The target was a putative transcriptional regulator from Thermoanaerobacteraceae, or possibly one domain of it. Its binding site lay mostly on helices, with some loop residues, and mixed polar and charged side chains with leucines and isoleucines. The binder was an antibody Fv.

Target sequence: MKNTKRINLIRIRKNNGLKVKDIANLLGISMSHYYKIEEGIRNPNLETSIKLSKILGSTIEELFSIDKLDDSSQKAV

Starting design: VH: QVQLQQSDAELVKPGASVKISCKASGYLVEYSQMHWVKQKPEQGLEWIGYIIIYDGYTKYNEKFKGKATLTADKSSSTAYMQLNSLTSEDSAVYFCKMYRAPYWGQGTTLTVSS VL: DIVMTQSQKFMSTSLGNRVSVTCKASQNVLNFLAWFQQKPGQSPKTLIYSASNRASGVPDRFTGSGSGTDFTLTINNVQSEDLAEYFCQQYNIIPFTFGGGTKLEIK

Predicted complex (target, then binder):
Amino acid sequence: MKNTKRINLIRIRKNNGLKVKDIANLLGISMSHYYKIEEGIRNPNLETSIKLSKILGSTIEELFSIDKLDDSSQKAV
Amino acid sequence: QVQLQQSDAELVKPGASVKISCKASGYLVEYSQMHWVKQKPEQGLEWIGYIIIYDGYTKYNEKFKGKATLTADKSSSTAYMQLNSLTSEDSAVYFCKMYRAPYWGQGTTLTVSS
Amino acid sequence: DIVMTQSQKFMSTSLGNRVSVTCKASQNVLNFLAWFQQKPGQSPKTLIYSASNRASGVPDRFTGSGSGTDFTLTINNVQSEDLAEYFCQQYNIIPFTFGGGTKLEIK
Repeated sequence: MKNTKRINLIRIRKNNGLKVKDIANLLGISMSHYYKIEEGIRNPNLETSIKLSKILGSTIEELFSIDKLDDSSQKAV
Repeated sequence: QVQLQQSDAELVKPGASVKISCKASGYLVEYSQMHWVKQKPEQGLEWIGYIIIYDGYTKYNEKFKGKATLTADKSSSTAYMQLNSLTSEDSAVYFCKMYRAPYWGQGTTLTVSS
Repeated sequence: DIVMTQSQKFMSTSLGNRVSVTCKASQNVLNFLAWFQQKPGQSPKTLIYSASNRASGVPDRFTGSGSGTDFTLTINNVQSEDLAEYFCQQYNIIPFTFGGGTKLEIK
């Protein structure tokens, strides 16, 4: 199924005391765009992923561990 | 690798204010959380809050609201902590640290003495 | 606030021994638990994050275990340079809080 909410991303954001508005502002994207990333509807680009890793003090693997492997399967192309 | 350099030790009188700095270097360090921690002998470590240098976003331990004010200068990648209305209870070593980074700043000793 | 308790303030051991430093949280902190080492006269250094992940450059003889409320830092084959104070910290719920510390002495 496609709807794989990014639970680790959401949990880590909340643990750091960051609201969706705050992290969207830091990333330079809309709140709607950021919500779609958390819901697994959108994938972040490389720049956004690196910034999230810094903002949240977590590795890209920790933030996106499950369905982010589907994005990395593009490397086999 | 992130490197953190803090300002020198301070000796101040009660009632004064002090501003401690922490200069960060590293890749995209302005997006990382810069945490501040207080250490008193026998009282251990207390988390004060964090700031993100890029836009000045802050989160405080409620205990330190009104005592500590966190600011940043993006152009110099420097975070600041101002401590107001100093008392002897504020005498401590203050550290800056990056979240998950293995090293802390070297610490800034504040002595509040009458 | 979540209270982090390190029940032993002091521990003494001999070179080569195994020691365990414990830390209890007053509430569930999942795996959001770090361990720090502070040698005399120095800044703290991160040993463990996420309860069991060693930070870069930390020797394999340091291991972290536990989840929820009960956590252990185990030091195998204690070396002279392990003379330090060890602190746990929870970072599950703001304000983040530290344990009171455990000072390890080596005879």

Numbering is sequential along each chain, not by an antibody scheme. Binder residues are labelled heavy-chain or light-chain. All structures and outcomes came from computational prediction, not measurement. Each mutant was compared with the reference, the best design up to that point.

## Mutant 1: heavy-chain L28M and Q33A

Heavy-chain L28 rested against target K54, while heavy-chain Q33 hydrogen-bonded to target N16 and the backbone of I55. Under L28M and Q33A, predicted affinity fell sharply, and the pair was discarded. No reliable complex emerged. Alanine cannot make glutamine's side-chain hydrogen bonds, a plausible cause, although the methionine may have contributed.

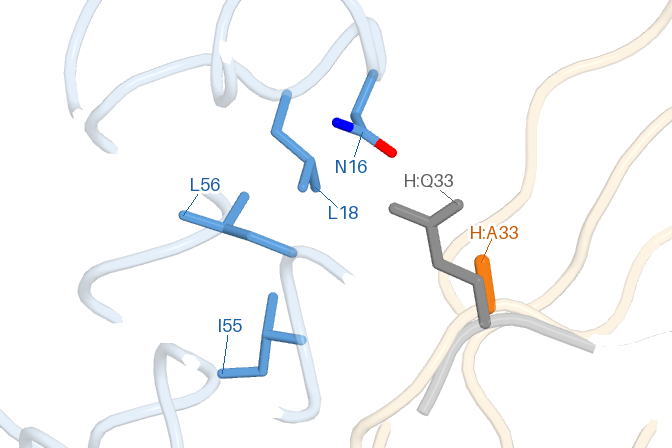
Heavy-chain Q33A overlaid on the reference near target N16, L18, I55 and L56, with the old side chain gray, the new one orange and target residues blue. Dashes in these pictures mark polar contacts in a single prediction; the description keeps to bonds found in a majority of the models.

## Mutant 2: heavy-chain Y31H and light-chain F96L

Heavy-chain Y31 hydrogen-bonded to target K51 and lay against K51 and I55; light-chain F96 only grazed target N15. With Y31H and F96L, the binder was predicted to grip the target worse, so neither was kept.

The histidine retained the packing but hydrogen-bonded to the target's L26 backbone instead of K51. The leucine made no lasting contact, while light-chain I93 and I94 engaged target N15. Losing the K51 bond may have outweighed these gains, though neither change was tested alone.

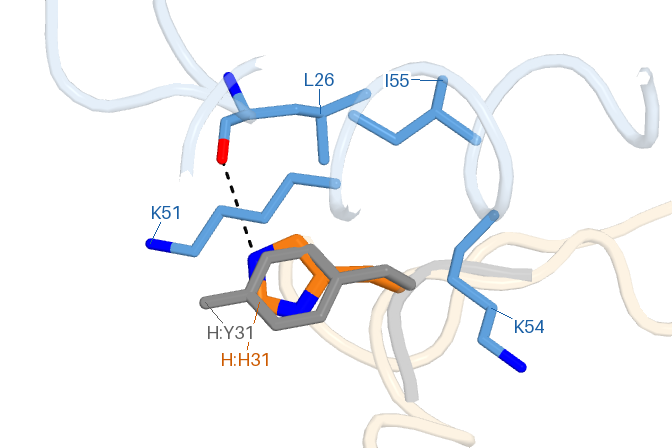
Heavy-chain Y31H with target L26, K51, K54 and I55.

## Mutant 3: heavy-chain Y54R and K59R

Heavy-chain Y54 leaned on target L26, and heavy-chain K59 on target G17. The Y54R and K59R variant was predicted to bind much less strongly and was dropped. It could not be placed with confidence. A charged arginine may be a poor neighbor for the nonpolar L26, but either change could have been responsible.

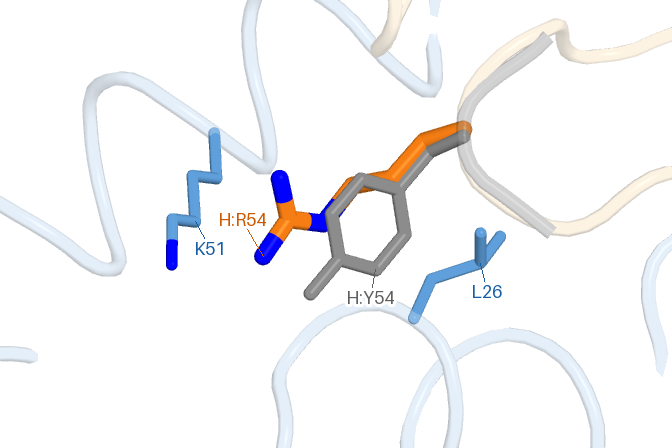
Heavy-chain Y54R overlaid on the reference near target L26 and K51.

## Mutant 4: heavy-chain Y57S

Heavy-chain Y57 covered target L18 and D22 and hydrogen-bonded to D22 and the G17 backbone. Y57S was expected to weaken the complex greatly, so tyrosine stayed. The model found no dependable binding position. Serine keeps a hydroxyl but has neither tyrosine's reach nor its ring, so it presumably left this patch uncovered.

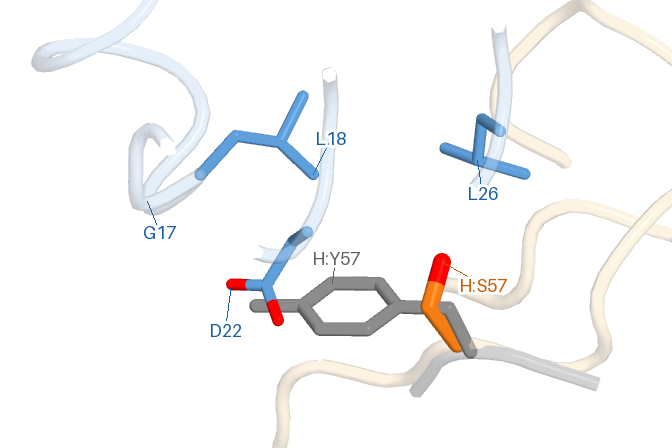
Heavy-chain Y57S overlaid on the reference near target G17, L18, D22 and L26.

## Mutant 5: light-chain I94L

Light-chain I94 made only glancing contact with target N15, N16 and G17. I94L was predicted to make the Fv a much tighter binder, and this mutant became the reference.

The leucine settled against target N16. It is the same size as isoleucine but branches one carbon farther from the backbone, so the gain probably came from a better fit of shape.

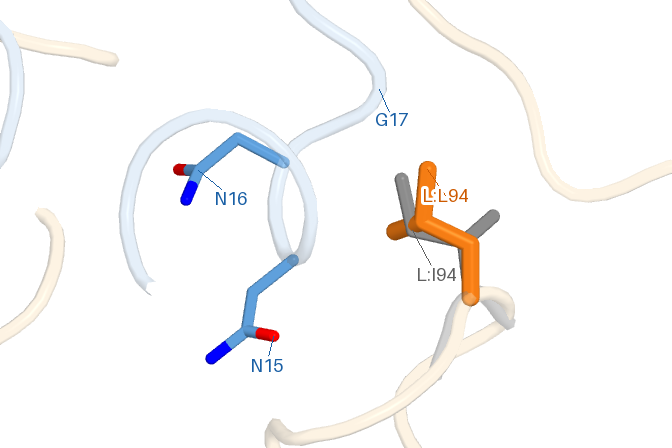
Light-chain I94L, with the two designs overlaid, beside target N15, N16 and G17.

## Mutant 6: heavy-chain S32P and light-chain N31K

Heavy-chain S32 brushed target K54, and light-chain N31 had no consistent target contact. The binder with S32P and N31K was predicted to bind far less avidly than the reference and was set aside.

No trustworthy structure resulted, and the old contacts were too slight to explain why. Proline restricts the backbone and may have distorted the loop carrying heavy-chain Y31 and Q33, though the added lysine could also have mattered.

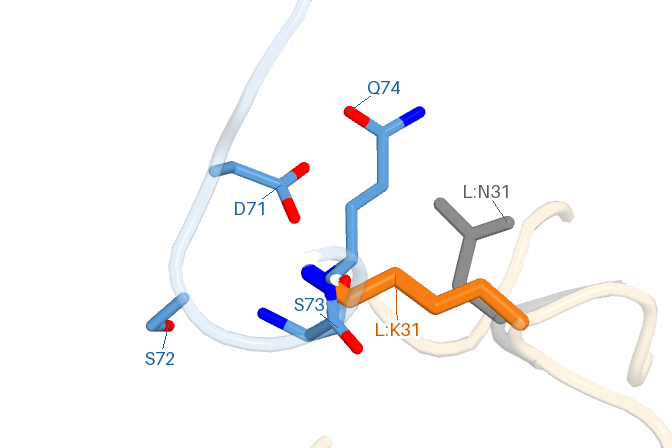
Light-chain N31K overlaid on the reference, with target D71, S72, S73 and Q74.

## Mutant 7: heavy-chain Y99T and light-chain L30E

In this reference, heavy-chain Y99 hydrogen-bonded to target N16 and pressed against N16 and L56. Light-chain L30 lay against target R11. Under Y99T and L30E, computed affinity dropped steeply, and both were rejected.

The binding arrangement became uncertain. Threonine may have been too short to replace the ring, or glutamate may have suited R11 less than leucine did, despite its opposite charge.

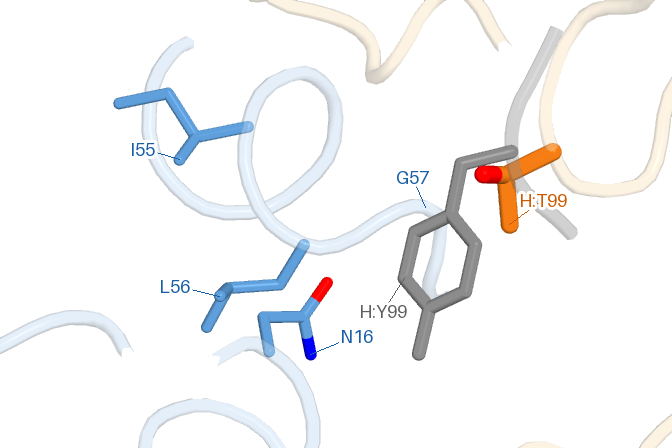
Heavy-chain Y99T overlaid on the reference near target N16, I55, L56 and G57.

## Mutant 8: heavy-chain Y54L and Y99H

Heavy-chain Y54 sat on target L26, while heavy-chain Y99 contacted target N16 and L56. With Y54L and Y99H, the modelled binder gripped the target better, and both changes entered the reference.

The leucine maintained the L26 contact, a natural pairing of nonpolar side chains. The histidine preserved a hydrogen bond to N16 and now lay against target G57. Smaller side chains with suitable chemistry may have fitted more easily, but the gain could not be assigned to either one.

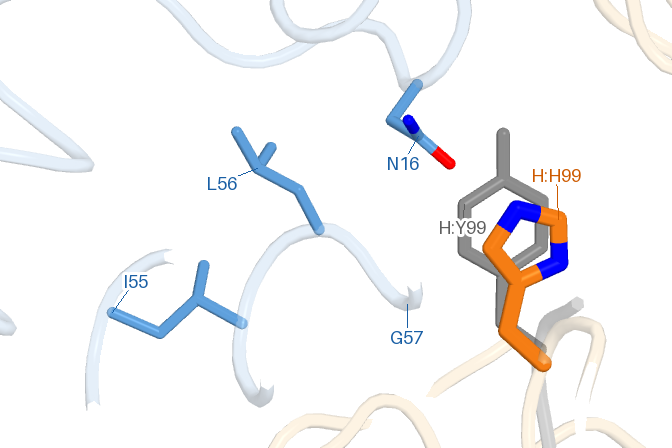
Heavy-chain Y99H with target N16, I55, L56 and G57.

## Mutant 9: heavy-chain Y57F and R100G

Heavy-chain Y57 still covered target L18 and D22, with hydrogen bonds to D22 and the G17 backbone. Heavy-chain R100 rested on target G57, no longer forming its initial salt bridge with target E62. The Y57F and R100G variant was predicted to bind more strongly, and it became the reference.

Phenylalanine gave up the hydrogen bonds but kept the packing on L18 and D22, while glycine scarcely reached G57. Set beside Y57S, this suggested that the ring mattered more than the hydroxyl. The contacts did not explain the improvement itself, which belonged to the pair.

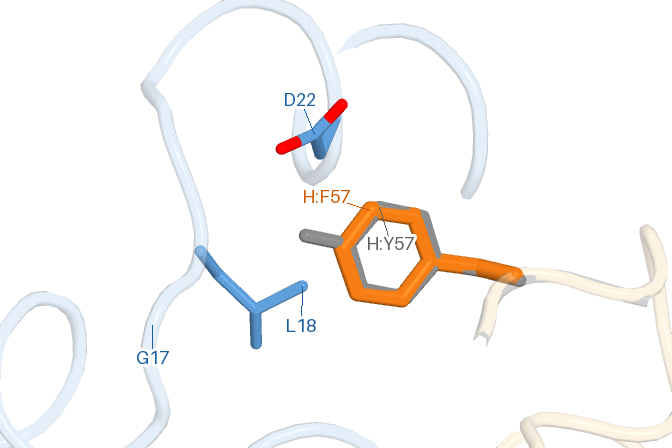
Heavy-chain Y57F with target G17, L18 and D22.

## Mutant 10: light-chain F32Y and F96L

Light-chain F32 lay across target R11, I12 and N15, and light-chain F96 skimmed target N15 and N16. Together, F32Y and F96L were expected to leave the complex about as stable, so the reference stood.

Tyrosine reproduced the old ring's contacts, leucine made no persistent contact, and light-chain S50 lost a hydrogen bond to target E62. The tolerance of F96L here hinted that heavy-chain Y31H had caused the loss in mutant 2, although the backgrounds differed.

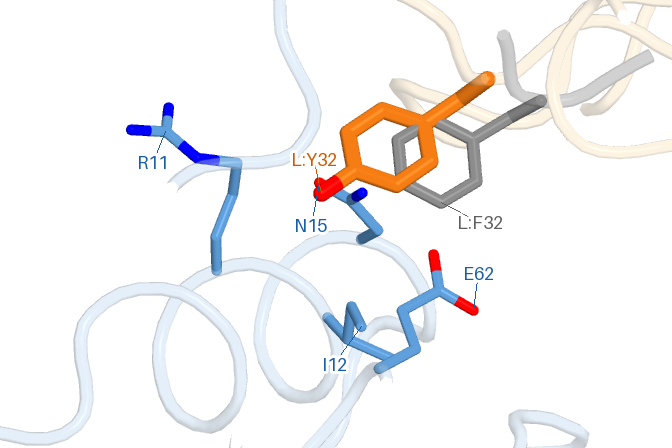
Light-chain F32Y with target R11, I12, N15 and E62.

## Mutant 11: heavy-chain H99Y and light-chain N92F

Heavy-chain H99 now rested only on target G57, and light-chain N92 lightly touched target N15. H99Y and N92F were predicted to make the binder neither tighter nor looser, and were not adopted.

The tyrosine spread over target G57, S58 and T59, and heavy-chain Y31 and Q33 gained backbone hydrogen bonds to the target. The phenylalanine met target R11, and its backbone hydrogen-bonded to N15. However, light-chain F32 lost its hold on R11 and N15, so gains and losses may have cancelled.

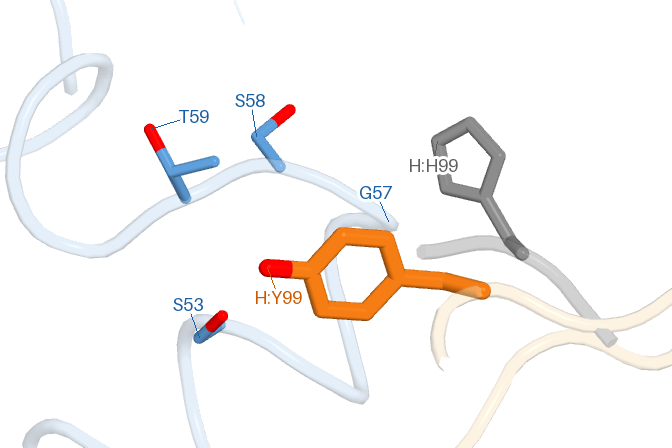
Heavy-chain H99Y, with the two designs overlaid, beside target S53, G57, S58 and T59.

## Mutant 12: heavy-chain H99Y and light-chain Y91E

Heavy-chain H99 contacted target G57, while light-chain Y91 was just within reach of target N15. The binder with H99Y and Y91E was predicted to bind about as avidly as the reference, which was retained.

The tyrosine lay on target L56 and G57, and the glutamate stayed marginal to N15. With mutant 11, this suggested that either ring could serve at heavy-chain position 99.

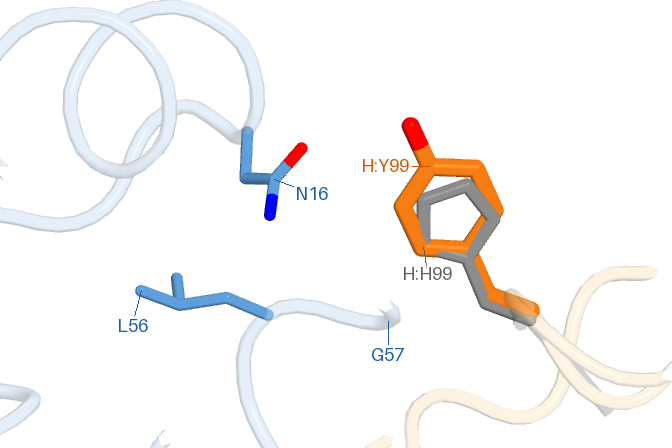
Heavy-chain H99Y with target N16, L56 and G57.

## Mutant 13: heavy-chain Y50E and I52V

Heavy-chain Y50 hydrogen-bonded to the target's N16 backbone, and heavy-chain I52 pressed on target L26. Under Y50E and I52V, modelled affinity went down greatly, and the pair was abandoned.

No convincing complex was obtained. Glutamate would replace a hydrogen-bond donor with a negative charge, and valine would offer L26 less surface. Either could account for the loss.

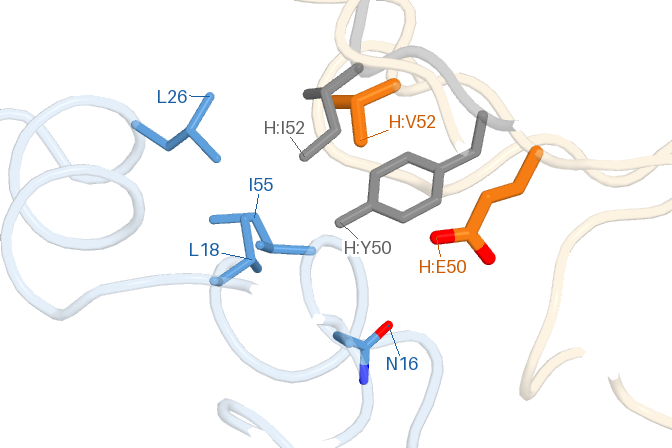
Heavy-chain Y50E and I52V with target N16, L18, L26 and I55.

## Mutant 14: heavy-chain S32T and light-chain F96Y

Heavy-chain S32 grazed target K54, as light-chain F96 did target N15 and N16. With S32T and F96Y, the predicted grip was about the same, and the reference was unchanged.

Threonine made firmer contact with K54, and tyrosine hydrogen-bonded to the N15 backbone. These additions may have brought little because a new hydrogen bond must repay the cost of displacing water.

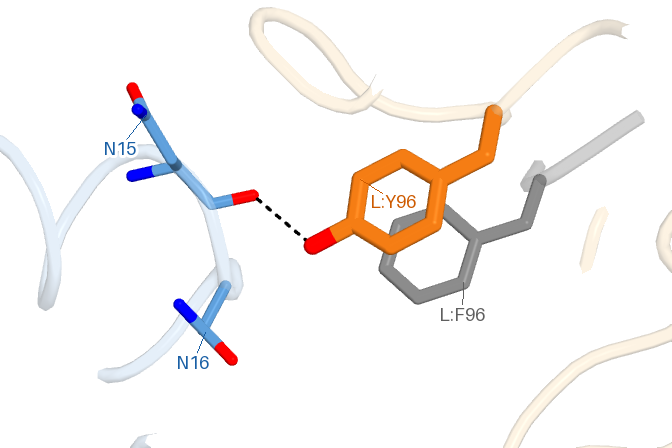
Light-chain F96Y with target N15 and N16.

## Mutant 15: heavy-chain Q33L and light-chain F32I

Heavy-chain Q33 bridged target N16 and the I55 backbone with hydrogen bonds, and light-chain F32 covered target R11, I12 and N15. The Q33L and F32I variant was predicted to bind less strongly and was not kept.

The binder shifted. Leucine touched N16 and I55 without hydrogen bonding, and isoleucine hardly reached R11 and N15. Light-chain L30 and S50 lost their contacts with target R11 and E62, respectively. New hydrogen bonds involving heavy-chain S32 and H99 and light-chain N92 apparently did not compensate for losing both the amide and the ring.

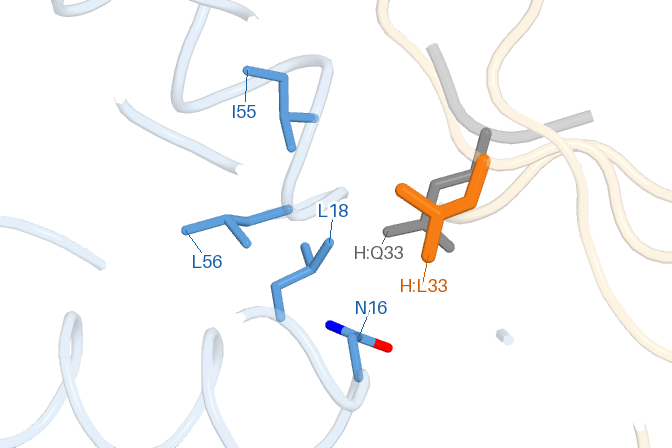
Heavy-chain Q33L with target N16, L18, I55 and L56.

## Mutant 16: light-chain L30I and N92Y

Light-chain L30 rested on target R11, and light-chain N92 brushed target N15. L30I and N92Y were expected to leave binding essentially unchanged, so they were not carried forward.

Isoleucine lost steady contact, while tyrosine took up R11 and hydrogen-bonded to N15 through its backbone. Heavy-chain L28 and Y31 gained contacts, but light-chain F32 again came away from R11 and N15. As in mutant 11, one ring seemed to substitute for another.

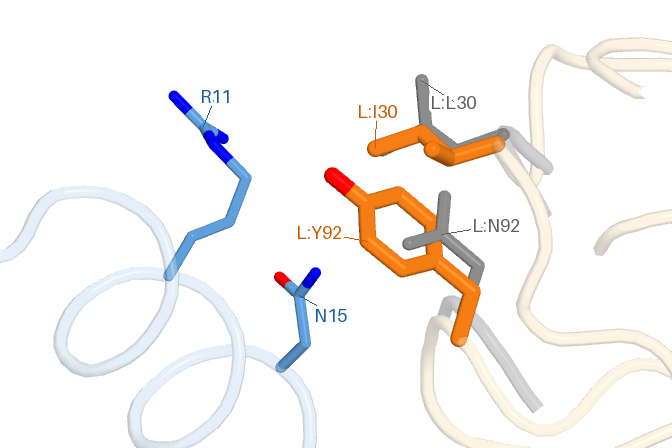
Light-chain L30I and N92Y, with the two designs overlaid, beside target R11 and N15.

## The final design

The best design was mutant 9, carrying light-chain I94L and heavy-chain Y54L, Y57F, Y99H and R100G. It was predicted to bind far better than the starting design, with a confidently modelled interface.

Final design: VH: QVQLQQSDAELVKPGASVKISCKASGYLVEYSQMHWVKQKPEQGLEWIGYIIILDGFTKYNEKFKGKATLTADKSSSTAYMQLNSLTSEDSAVYFCKMHGAPYWGQGTTLTVSS VL: DIVMTQSQKFMSTSLGNRVSVTCKASQNVLNFLAWFQQKPGQSPKTLIYSASNRASGVPDRFTGSGSGTDFTLTINNVQSEDLAEYFCQQYNILPFTFGGGTKLEIK

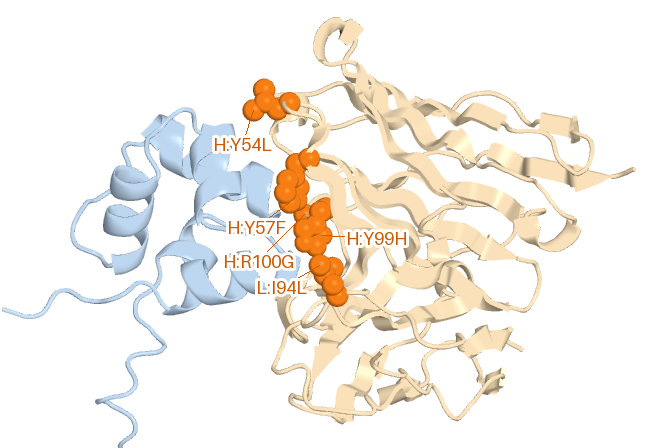
The final complex, with the target pale blue, the binder pale orange and the changed side chains as orange spheres.

## What the target wanted

The clearest preferences came from single changes: the predictions favored leucine at light-chain 94, beside target N16, and a large side chain at heavy-chain 57, where tyrosine or phenylalanine covered target L18 and D22.

The remaining preferences rested on paired changes and were less certain. Around target N16, the predictions favored hydrogen-bonding side chains, namely heavy-chain Q33 and Y50. Heavy-chain Y31 suited target K51 and I55, and nonpolar heavy-chain I52 and L54 suited target L26. Histidine or tyrosine served at heavy-chain 99, near target G57, while heavy-chain 100 did not need arginine. Target R11 and N15 favored an aromatic ring at light-chain 32, with a second ring at light-chain 92 bringing no net gain.

The predictions argued against serine at heavy-chain 57. More tentatively, they disfavored removing the amide at heavy-chain 33, placing proline at heavy-chain 32, threonine at heavy-chain 99 or isoleucine at light-chain 32, and introducing charge at heavy-chain 50 and 54 or light-chain 30.